# Minibinder variants against a DUF3861 family protein

The target was a DUF3861 family protein from Gammaproteobacteria.

Target sequence: MPHQYRVQVQSLDGEAPALQFECQNHDDIFAILALSKGKLAMSEQEQQAFIVGLKLFGEVMMQHRKDELFKEFLPHFKQFMGQLKRTARGQAVGTDPSRE

Starting binder: GEIDVSLTPLAGNRFRVTIIVEDEDGNVTEYVVTATKAELDRLMDQYEEDKIDPAAVGNPDLAEALEAADPNEVAEILFVQNLYIIFAPDDDQ

The two are predicted to dock like this:
Amino acid sequence: MPHQYRVQVQSLDGEAPALQFECQNHDDIFAILALSKGKLAMSEQEQQAFIVGLKLFGEVMMQHRKDELFKEFLPHFKQFMGQLKRTARGQAVGTDPSRE
Amino acid sequence: GEIDVSLTPLAGNRFRVTIIVEDEDGNVTEYVVTATKAELDRLMDQYEEDKIDPAAVGNPDLAEALEAADPNEVAEILFVQNLYIIFAPDDDQ
């Protein structure tokens, strides 16, 4: 049961029309925003931008994971997601070079 | 074939795991399994370490669904596209 969203982007400095599109996502982004609050060393606005950006990017990247643009990147994204998991759970994120 | 995986949180820190497989002819097979967060965490740990072993997850129904679909691809989708598990609290809230 994918979650469906409408995304709007409006420039604060311009008079360009608002960008609007609909998309699907595997996550309830609002539930993730609530769960991740206080678990990342970020302001609230940074967390909102990060989580929303991550979910929108990740959804498209995985749909195209066999394309040359994404194929060589996916192992690096896996490493990033592993570090994000450890950060969110309060595990030893600063393991460089103390990988433990 | 195309694989998609979704999670629906249930009571008691459990999840309904829905695995959808579409083959090259457009035939769709759906596997629905209930799993705990701990079982899903084990699968994601296996994926992160490149040591997928469905039998070691501790959920025979999930292991069967993984083998029927593609255990590495299902774990990848869970790890990358199902961020809820990363932030969800452990059972001992």
């Amino acid at each position: 049961m994918p979650h469906q969203y409408r995304v709007q982007v409006q420039s604060l400095d311009g008079e360009a029309p608002a960008l609007q599109f609909e998309c699907q996502n595997h996550d309830d982004i609002f539930a993730i925003l609530a769960l991740s609050k206080g678990k990342l060393a970020m302001s609230e606005q940074e967390q909102q931008a990060f989580i929303v950006g991550l979910k929108l990017f990740g959804e498209v990247m995985m749909q195209h994971r066999k394309d040359e643009l994404f194929k060589e990147f996916l192992p690096h994204f896996k490493q990033f997601m592993g570090q994000l998991k450890r950060t969110a759970r309060g595990q030893a994120v600063g393991t460089d070079p103390s990988r433990e | 074939g195309e694989i998609d995986v979704s999670l629906t949180p249930l009571a008691g820190n459990r999840f309904r795991v829905t695995i959808i497989v579409e083959d090259e002819d457009g035939n769709v097979t759906e596997y629905v399994v209930t799993a705990t967060k701990a079982e899903l965490d084990r699968l994601m740990d296996q994926y992160e370490e490149d040591k997928i072993d469905p039998a070691a997850v501790g959920n025979p129904d999930l292991a069967e669904a993984l083998e029927a679909a593609d255990p590495n691809e299902v774990a990848e989708i869970l790890f990358v596209q199902n961020l809820y598990i990363i932030f969800a609290p452990d059972d001992d809230q």

All structures and outcomes here are computed predictions, untested by experiment.

## 1. Ala88 to Phe

Binder loop residue Ala88 only grazed target Leu35. Mutating it to Phe left the ranking essentially unchanged, so the starting design remained the reference, the best design so far. The ring rested against Leu35, but this added hydrophobic contact apparently mattered little.

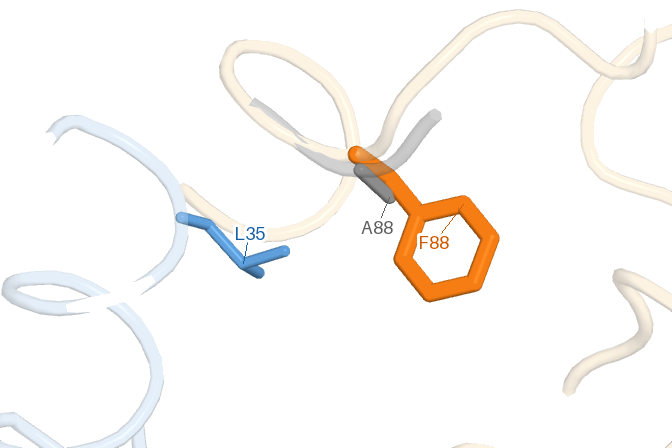
Ala88 to Phe beside target Leu35, with the old side chain gray, the new one orange and target residues blue. These views use one predicted model apiece and draw its polar contacts as dashes; a bond that most other predictions lack is treated as absent in the text.

## 2. Val80 to Phe

Val80, in the binder's third helix, lay against target Met62 and Phe77. The Phe variant ranked higher and became the reference. Its ring kept those partners and reached target Leu74, Lys78 and Met81, probably covering a largely hydrophobic patch more fully than valine could.

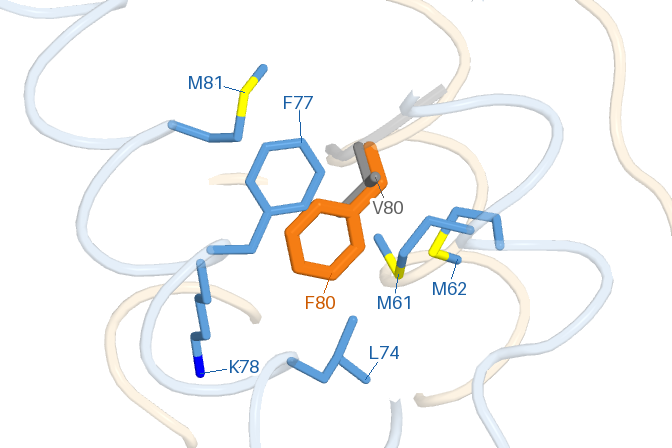
Val80 to Phe among target Met62, Leu74, Phe77, Lys78 and Met81.

## 3. Glu48 to Asp, Phe80 to Trp, Asn82 to Glu

Glu48, in the binder's first helix, formed salt bridges with target Lys85 and Arg86 and a backbone hydrogen bond with Lys78. Phe80 occupied the hydrophobic patch, and loop residue Asn82 skimmed target His26, Asp27 and Lys55.

The modelled interface deteriorated sharply, and the variant was dropped. The shorter Asp48 lost its salt bridges, Trp80 traded target Lys78 and Met81 for Lys55, Gly58 and Met61, and Glu82 paired with target Lys85. Lost charge pairing or tryptophan's bulk could have contributed, but the effects were inseparable.

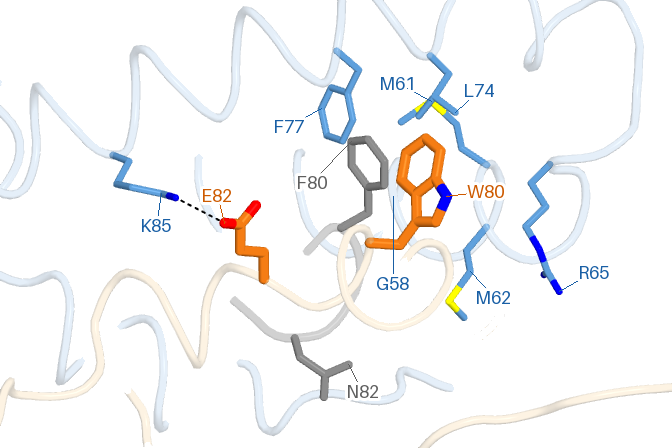
Phe80 to Trp and Asn82 to Glu, with target Gly58, Met61, Met62, Phe77 and Lys85.

## 4. Ser6 to Phe

Ser6, on the binder's first strand, made only glancing contact with target Met1. Phenylalanine was predicted to stabilize the complex and was carried forward. It settled against target Met1, Pro2 and His26, likely burying surface that the small, polar serine had left open.

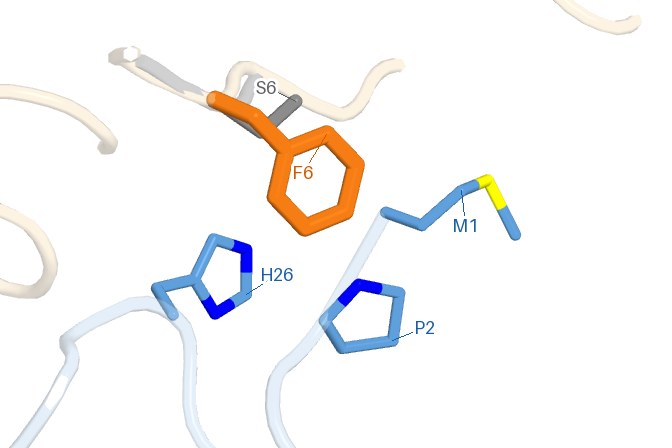
Ser6 to Phe near target Met1, Pro2 and His26.

## 5. Glu2 to Ser, Glu73 to Asp, Gln81 to Arg

Binder Glu2 had no lasting target contact. In the third helix, Glu73 paired with target Arg65, while Gln81 touched target His26 and Met62 and made a backbone hydrogen bond with Lys55.

This combination ranked lower and was discarded. Ser2 remained unengaged and Asp73 lost its salt bridge, while Arg81 kept glutamine's contacts and paired with target Glu59. No single mutation could be blamed.

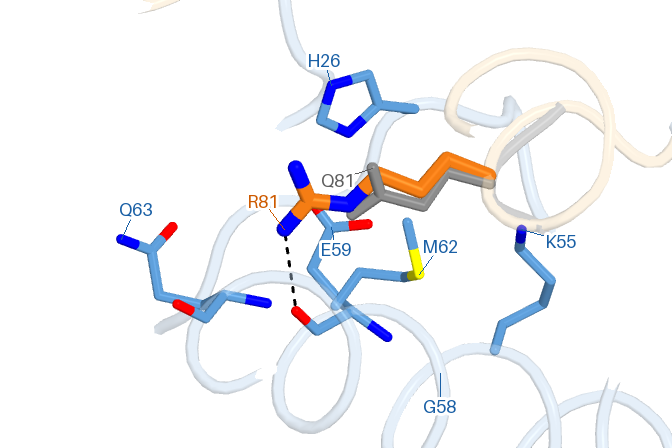
Gln81 to Arg with target His26, Lys55, Glu59 and Met62.

## 6. Glu73 to Asp

This variant shortened only binder Glu73, the partner of target Arg65. It ranked level with the reference, which stayed in place. The salt bridge disappeared again, so it seemed dispensable. The previous decline more likely involved Ser2, Arg81 or the combination.

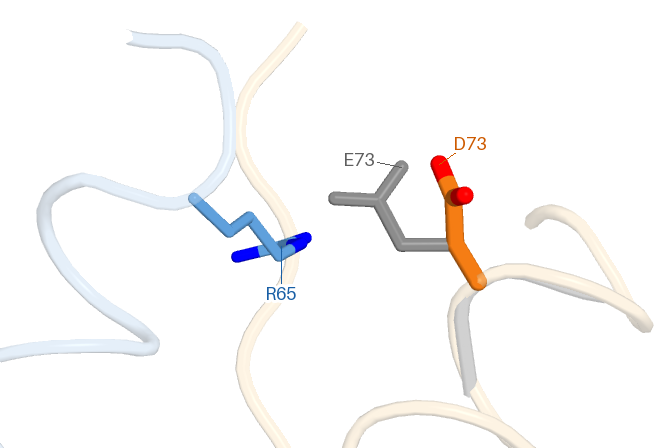
Glu73 to Asp near target Arg65.

## 7. Gln81 to His

Histidine replaced binder Gln81, which contacted target His26, Lys55 and Met62. The mutation was expected neither to help nor to hurt, and was not kept. His81 retained His26 and Met62, and a hydrogen bond to target Glu59 may have offset the one lost with Lys55.

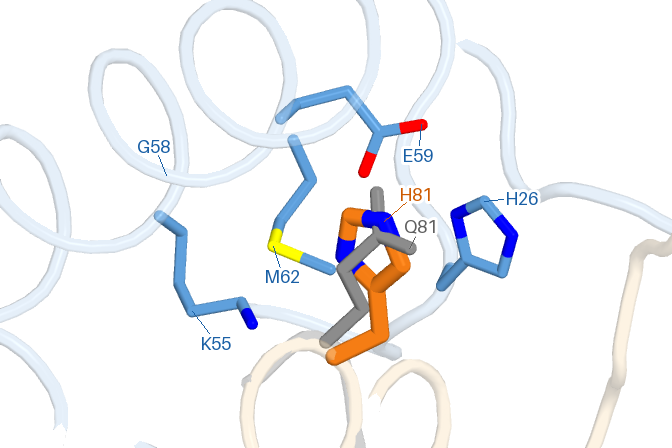
Gln81 to His beside target His26, Lys55, Glu59 and Met62.

## 8. Asn82 to Gln

Binder Asn82 sat at the fringe of target His26, Asp27 and Lys55. Lengthening it to Gln was predicted to destabilize the complex, so Asn stayed. Gln82 brushed target Met81 and Lys85 instead. Among other shifts, binder Glu48 lost target Lys78 and Arg86, and binder Phe80 lost Lys78. Asparagine may therefore have helped position the surrounding interface.

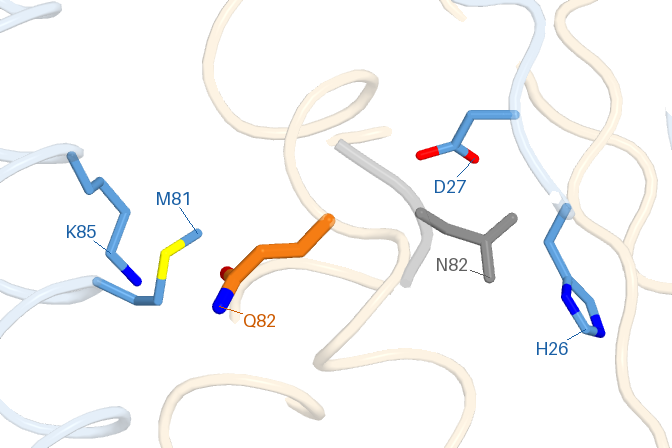
Asn82 to Gln with target His26, Asp27, Met81 and Lys85.

## 9. Phe80 to Ile

Binder Phe80 spanned target Met62, Leu74, Phe77, Lys78 and Met81. With Ile there, the ranking hardly moved, and the reference kept Phe. Ile80 held only Met62, Leu74 and Phe77. Both residues reached Leu74, which valine had missed, suggesting that hydrophobic reach mattered more than aromaticity.

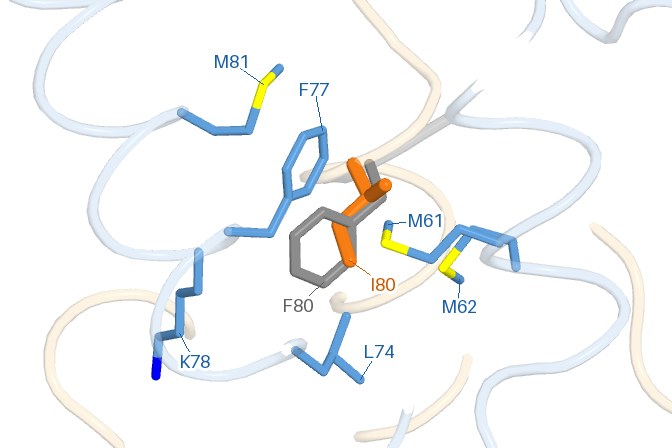
Phe80 to Ile among target Met62, Leu74, Phe77, Lys78 and Met81.

## 10. Phe6 to Ile, Asp45 to Glu, Ile85 to Glu

Binder Phe6 covered target Met1, Pro2 and His26. Asp45, in the first helix, paired with target Lys85, and loop residue Ile85 made a backbone hydrogen bond with target Arg89.

Together, the mutations were expected to hurt and were rejected. Ile6 touched only Met1, and neither Glu45 nor binder Glu48 paired with target Lys85. Binder Glu85 gained a salt bridge to Arg89, apparently insufficient compensation, though no mutation was isolated.

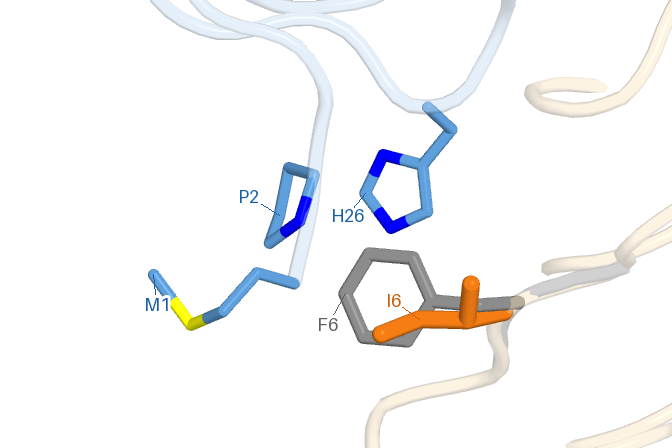
Phe6 to Ile near target Met1, Pro2 and His26.

## 11. Asp4 to Gly

Asp4, on the binder's first strand, leaned against target His26 and hydrogen-bonded to it. The Gly variant ranked lower and was set aside. Glycine made no persistent target contact. Losing His26 was the likely cause, although glycine's flexibility could also have loosened the strand.

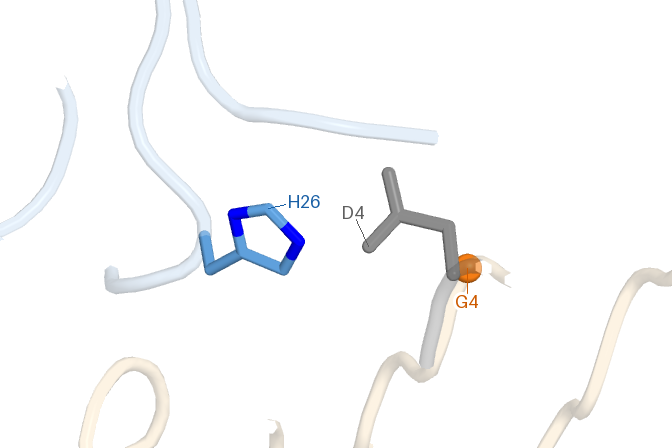
Asp4 to Gly beside target His26.

## 12. Tyr84 to Phe, Ile86 to Val, Phe87 to Met

In the binder's C-terminal loop, Tyr84 contacted target Ala31, Ile32 and Leu35, and Ile86 touched target Lys85. Phe87 nestled among target Ile32, Leu35, Ser36, Ile51 and Ala88, with a backbone hydrogen bond to Lys39.

The modelled interface deteriorated, and the reference stood. Phe84 and Val86 preserved their predecessors' contacts, whereas Met87 reached only target Ser36, Leu84 and Ala88. Poorer filling of that hydrophobic site was a plausible cause, though never tested separately.

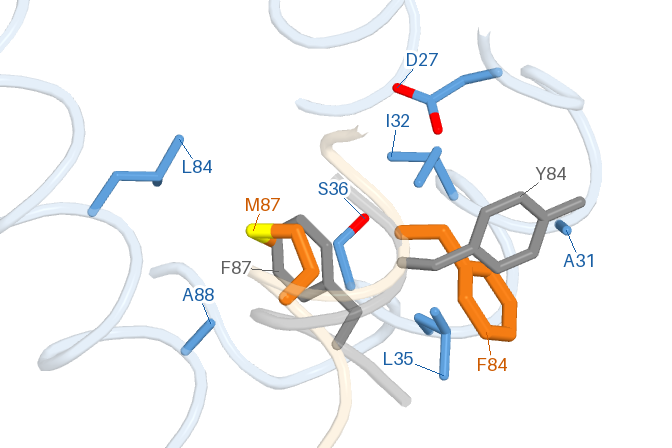
Phe87 to Met and Tyr84 to Phe, with target Ala31, Ile32, Leu35, Ser36, Leu84 and Ala88.

## 13. Glu48 to Leu

Leucine replaced binder Glu48, which engaged target Lys78, Lys85 and Arg86. The variant ranked about the same and was not adopted. Leu48 gave up those polar contacts and lay against target Gly82. Either this contact compensated, or the salt bridges had contributed little, as is common near solvent.

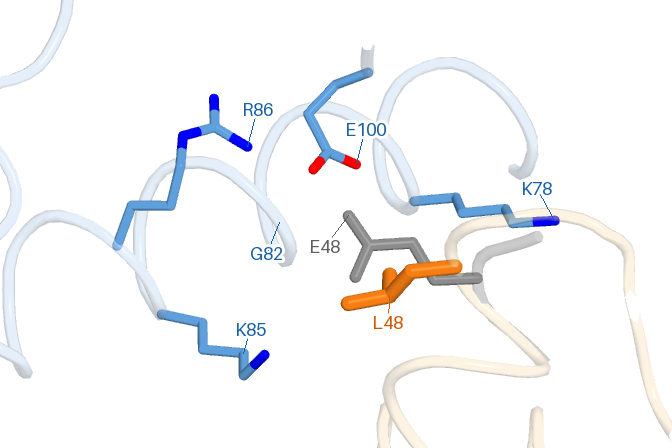
Glu48 to Leu with target Lys78, Gly82, Lys85 and Arg86.

## 14. Tyr47 to Asp, Gln81 to His, Asn82 to Ala

Tyr47, in the binder's first helix, touched target Lys78 and made a backbone hydrogen bond with it. Binder Gln81 contacted target His26, Lys55 and Met62, and Asn82 lightly touched His26, Asp27 and Lys55.

The variant ranked lower and went no further. Asp47 added a salt bridge to Lys78, but His81 kept only His26, Ala82 had no stable contact, and binder Phe80 slipped off target Lys78 and Met81. Since His81 alone had been neutral, suspicion fell on the other mutations or the combination, with Ala82 fitting the earlier sensitivity at that position.

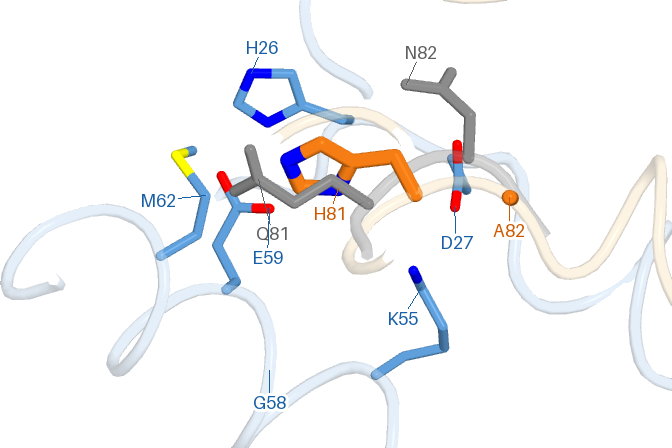
Gln81 to His and Asn82 to Ala, with target His26, Asp27, Lys55 and Met62.

## 15. Leu83 to His

Binder loop residue Leu83 touched target Ile32, Leu54, Lys55 and Met81 and made a backbone hydrogen bond with Asp27. Histidine made no appreciable difference to the ranking, so Leu remained. His83 lost Ile32 but hydrogen-bonded to Lys55, perhaps an even exchange at a partly polar site.

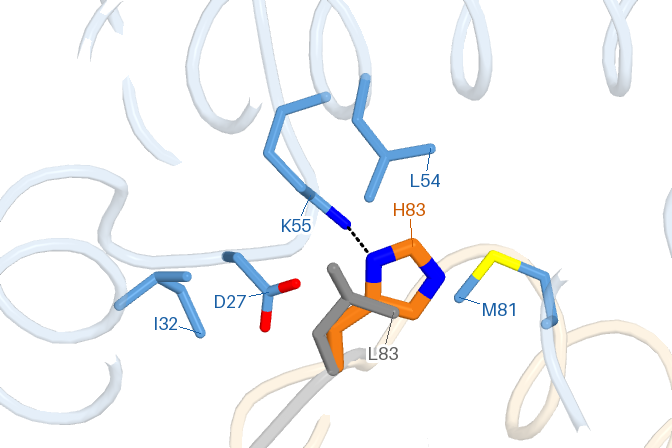
Leu83 to His among target Asp27, Ile32, Leu54, Lys55 and Met81.

## 16. Ile77 to Leu, Ile85 to Leu, Ala88 to Glu

Ile77, in the binder's third helix, skimmed target His26, Met62 and Arg65. Binder Ile85 made a backbone hydrogen bond with target Arg89, and binder Ala88 grazed target Leu35.

These mutations were predicted to stabilize the complex, and the variant became the reference. Leu77 stayed peripheral and Leu85 kept the hydrogen bond. Glu88 formed a salt bridge with target Arg89 and a backbone hydrogen bond with Lys39, while binder Ile86 gained target Met81 and Leu84. An acid near basic residues made chemical sense, but the gain could be credited only to the group.

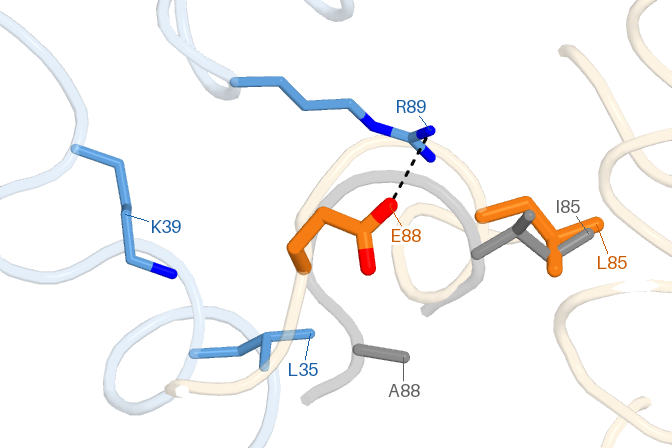
Ala88 to Glu and Ile85 to Leu, with target Leu35, Lys39 and Arg89.

## What the predictions favored

Variant 16 was the best overall, ranking far higher than the start with a confidently predicted interface. It carried Ser6 to Phe, Ile77 to Leu, Val80 to Phe, Ile85 to Leu and Ala88 to Glu.

Final binder: GEIDVFLTPLAGNRFRVTIIVEDEDGNVTEYVVTATKAELDRLMDQYEEDKIDPAAVGNPDLAEALEAADPNEVAELLFFQNLYLIFEPDDDQ

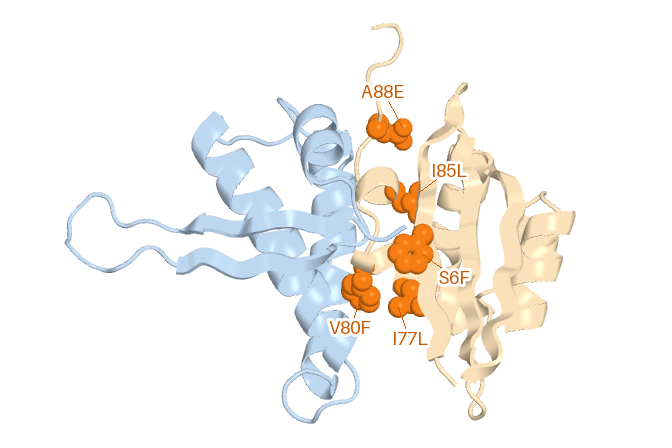
The final complex, with the target pale blue, the binder pale orange and side chains that differ from the start as orange spheres.

The predictions most clearly favored hydrophobic coverage: Phe or Ile at binder position 80 against target Met62, Leu74 and Phe77, and Phe at position 6 against target Met1, Pro2 and His26. They also favored keeping binder Asp4 beside that histidine and Asn82 in the loop. Less directly, they supported binder Phe87 near target Leu35 and Ile51, and Glu88 near target Arg89.

Binder acids complemented the target's basic residues, but the salt bridges of Glu48 and Glu73 were individually expendable, and positions 81 and 83 each tolerated histidine. The predictions argued against Gly at binder position 4 and Gln at 82. On evidence from combined mutations only, they also discouraged Trp at 80, smaller side chains at 6 and 87, and giving up existing contacts for a new salt bridge.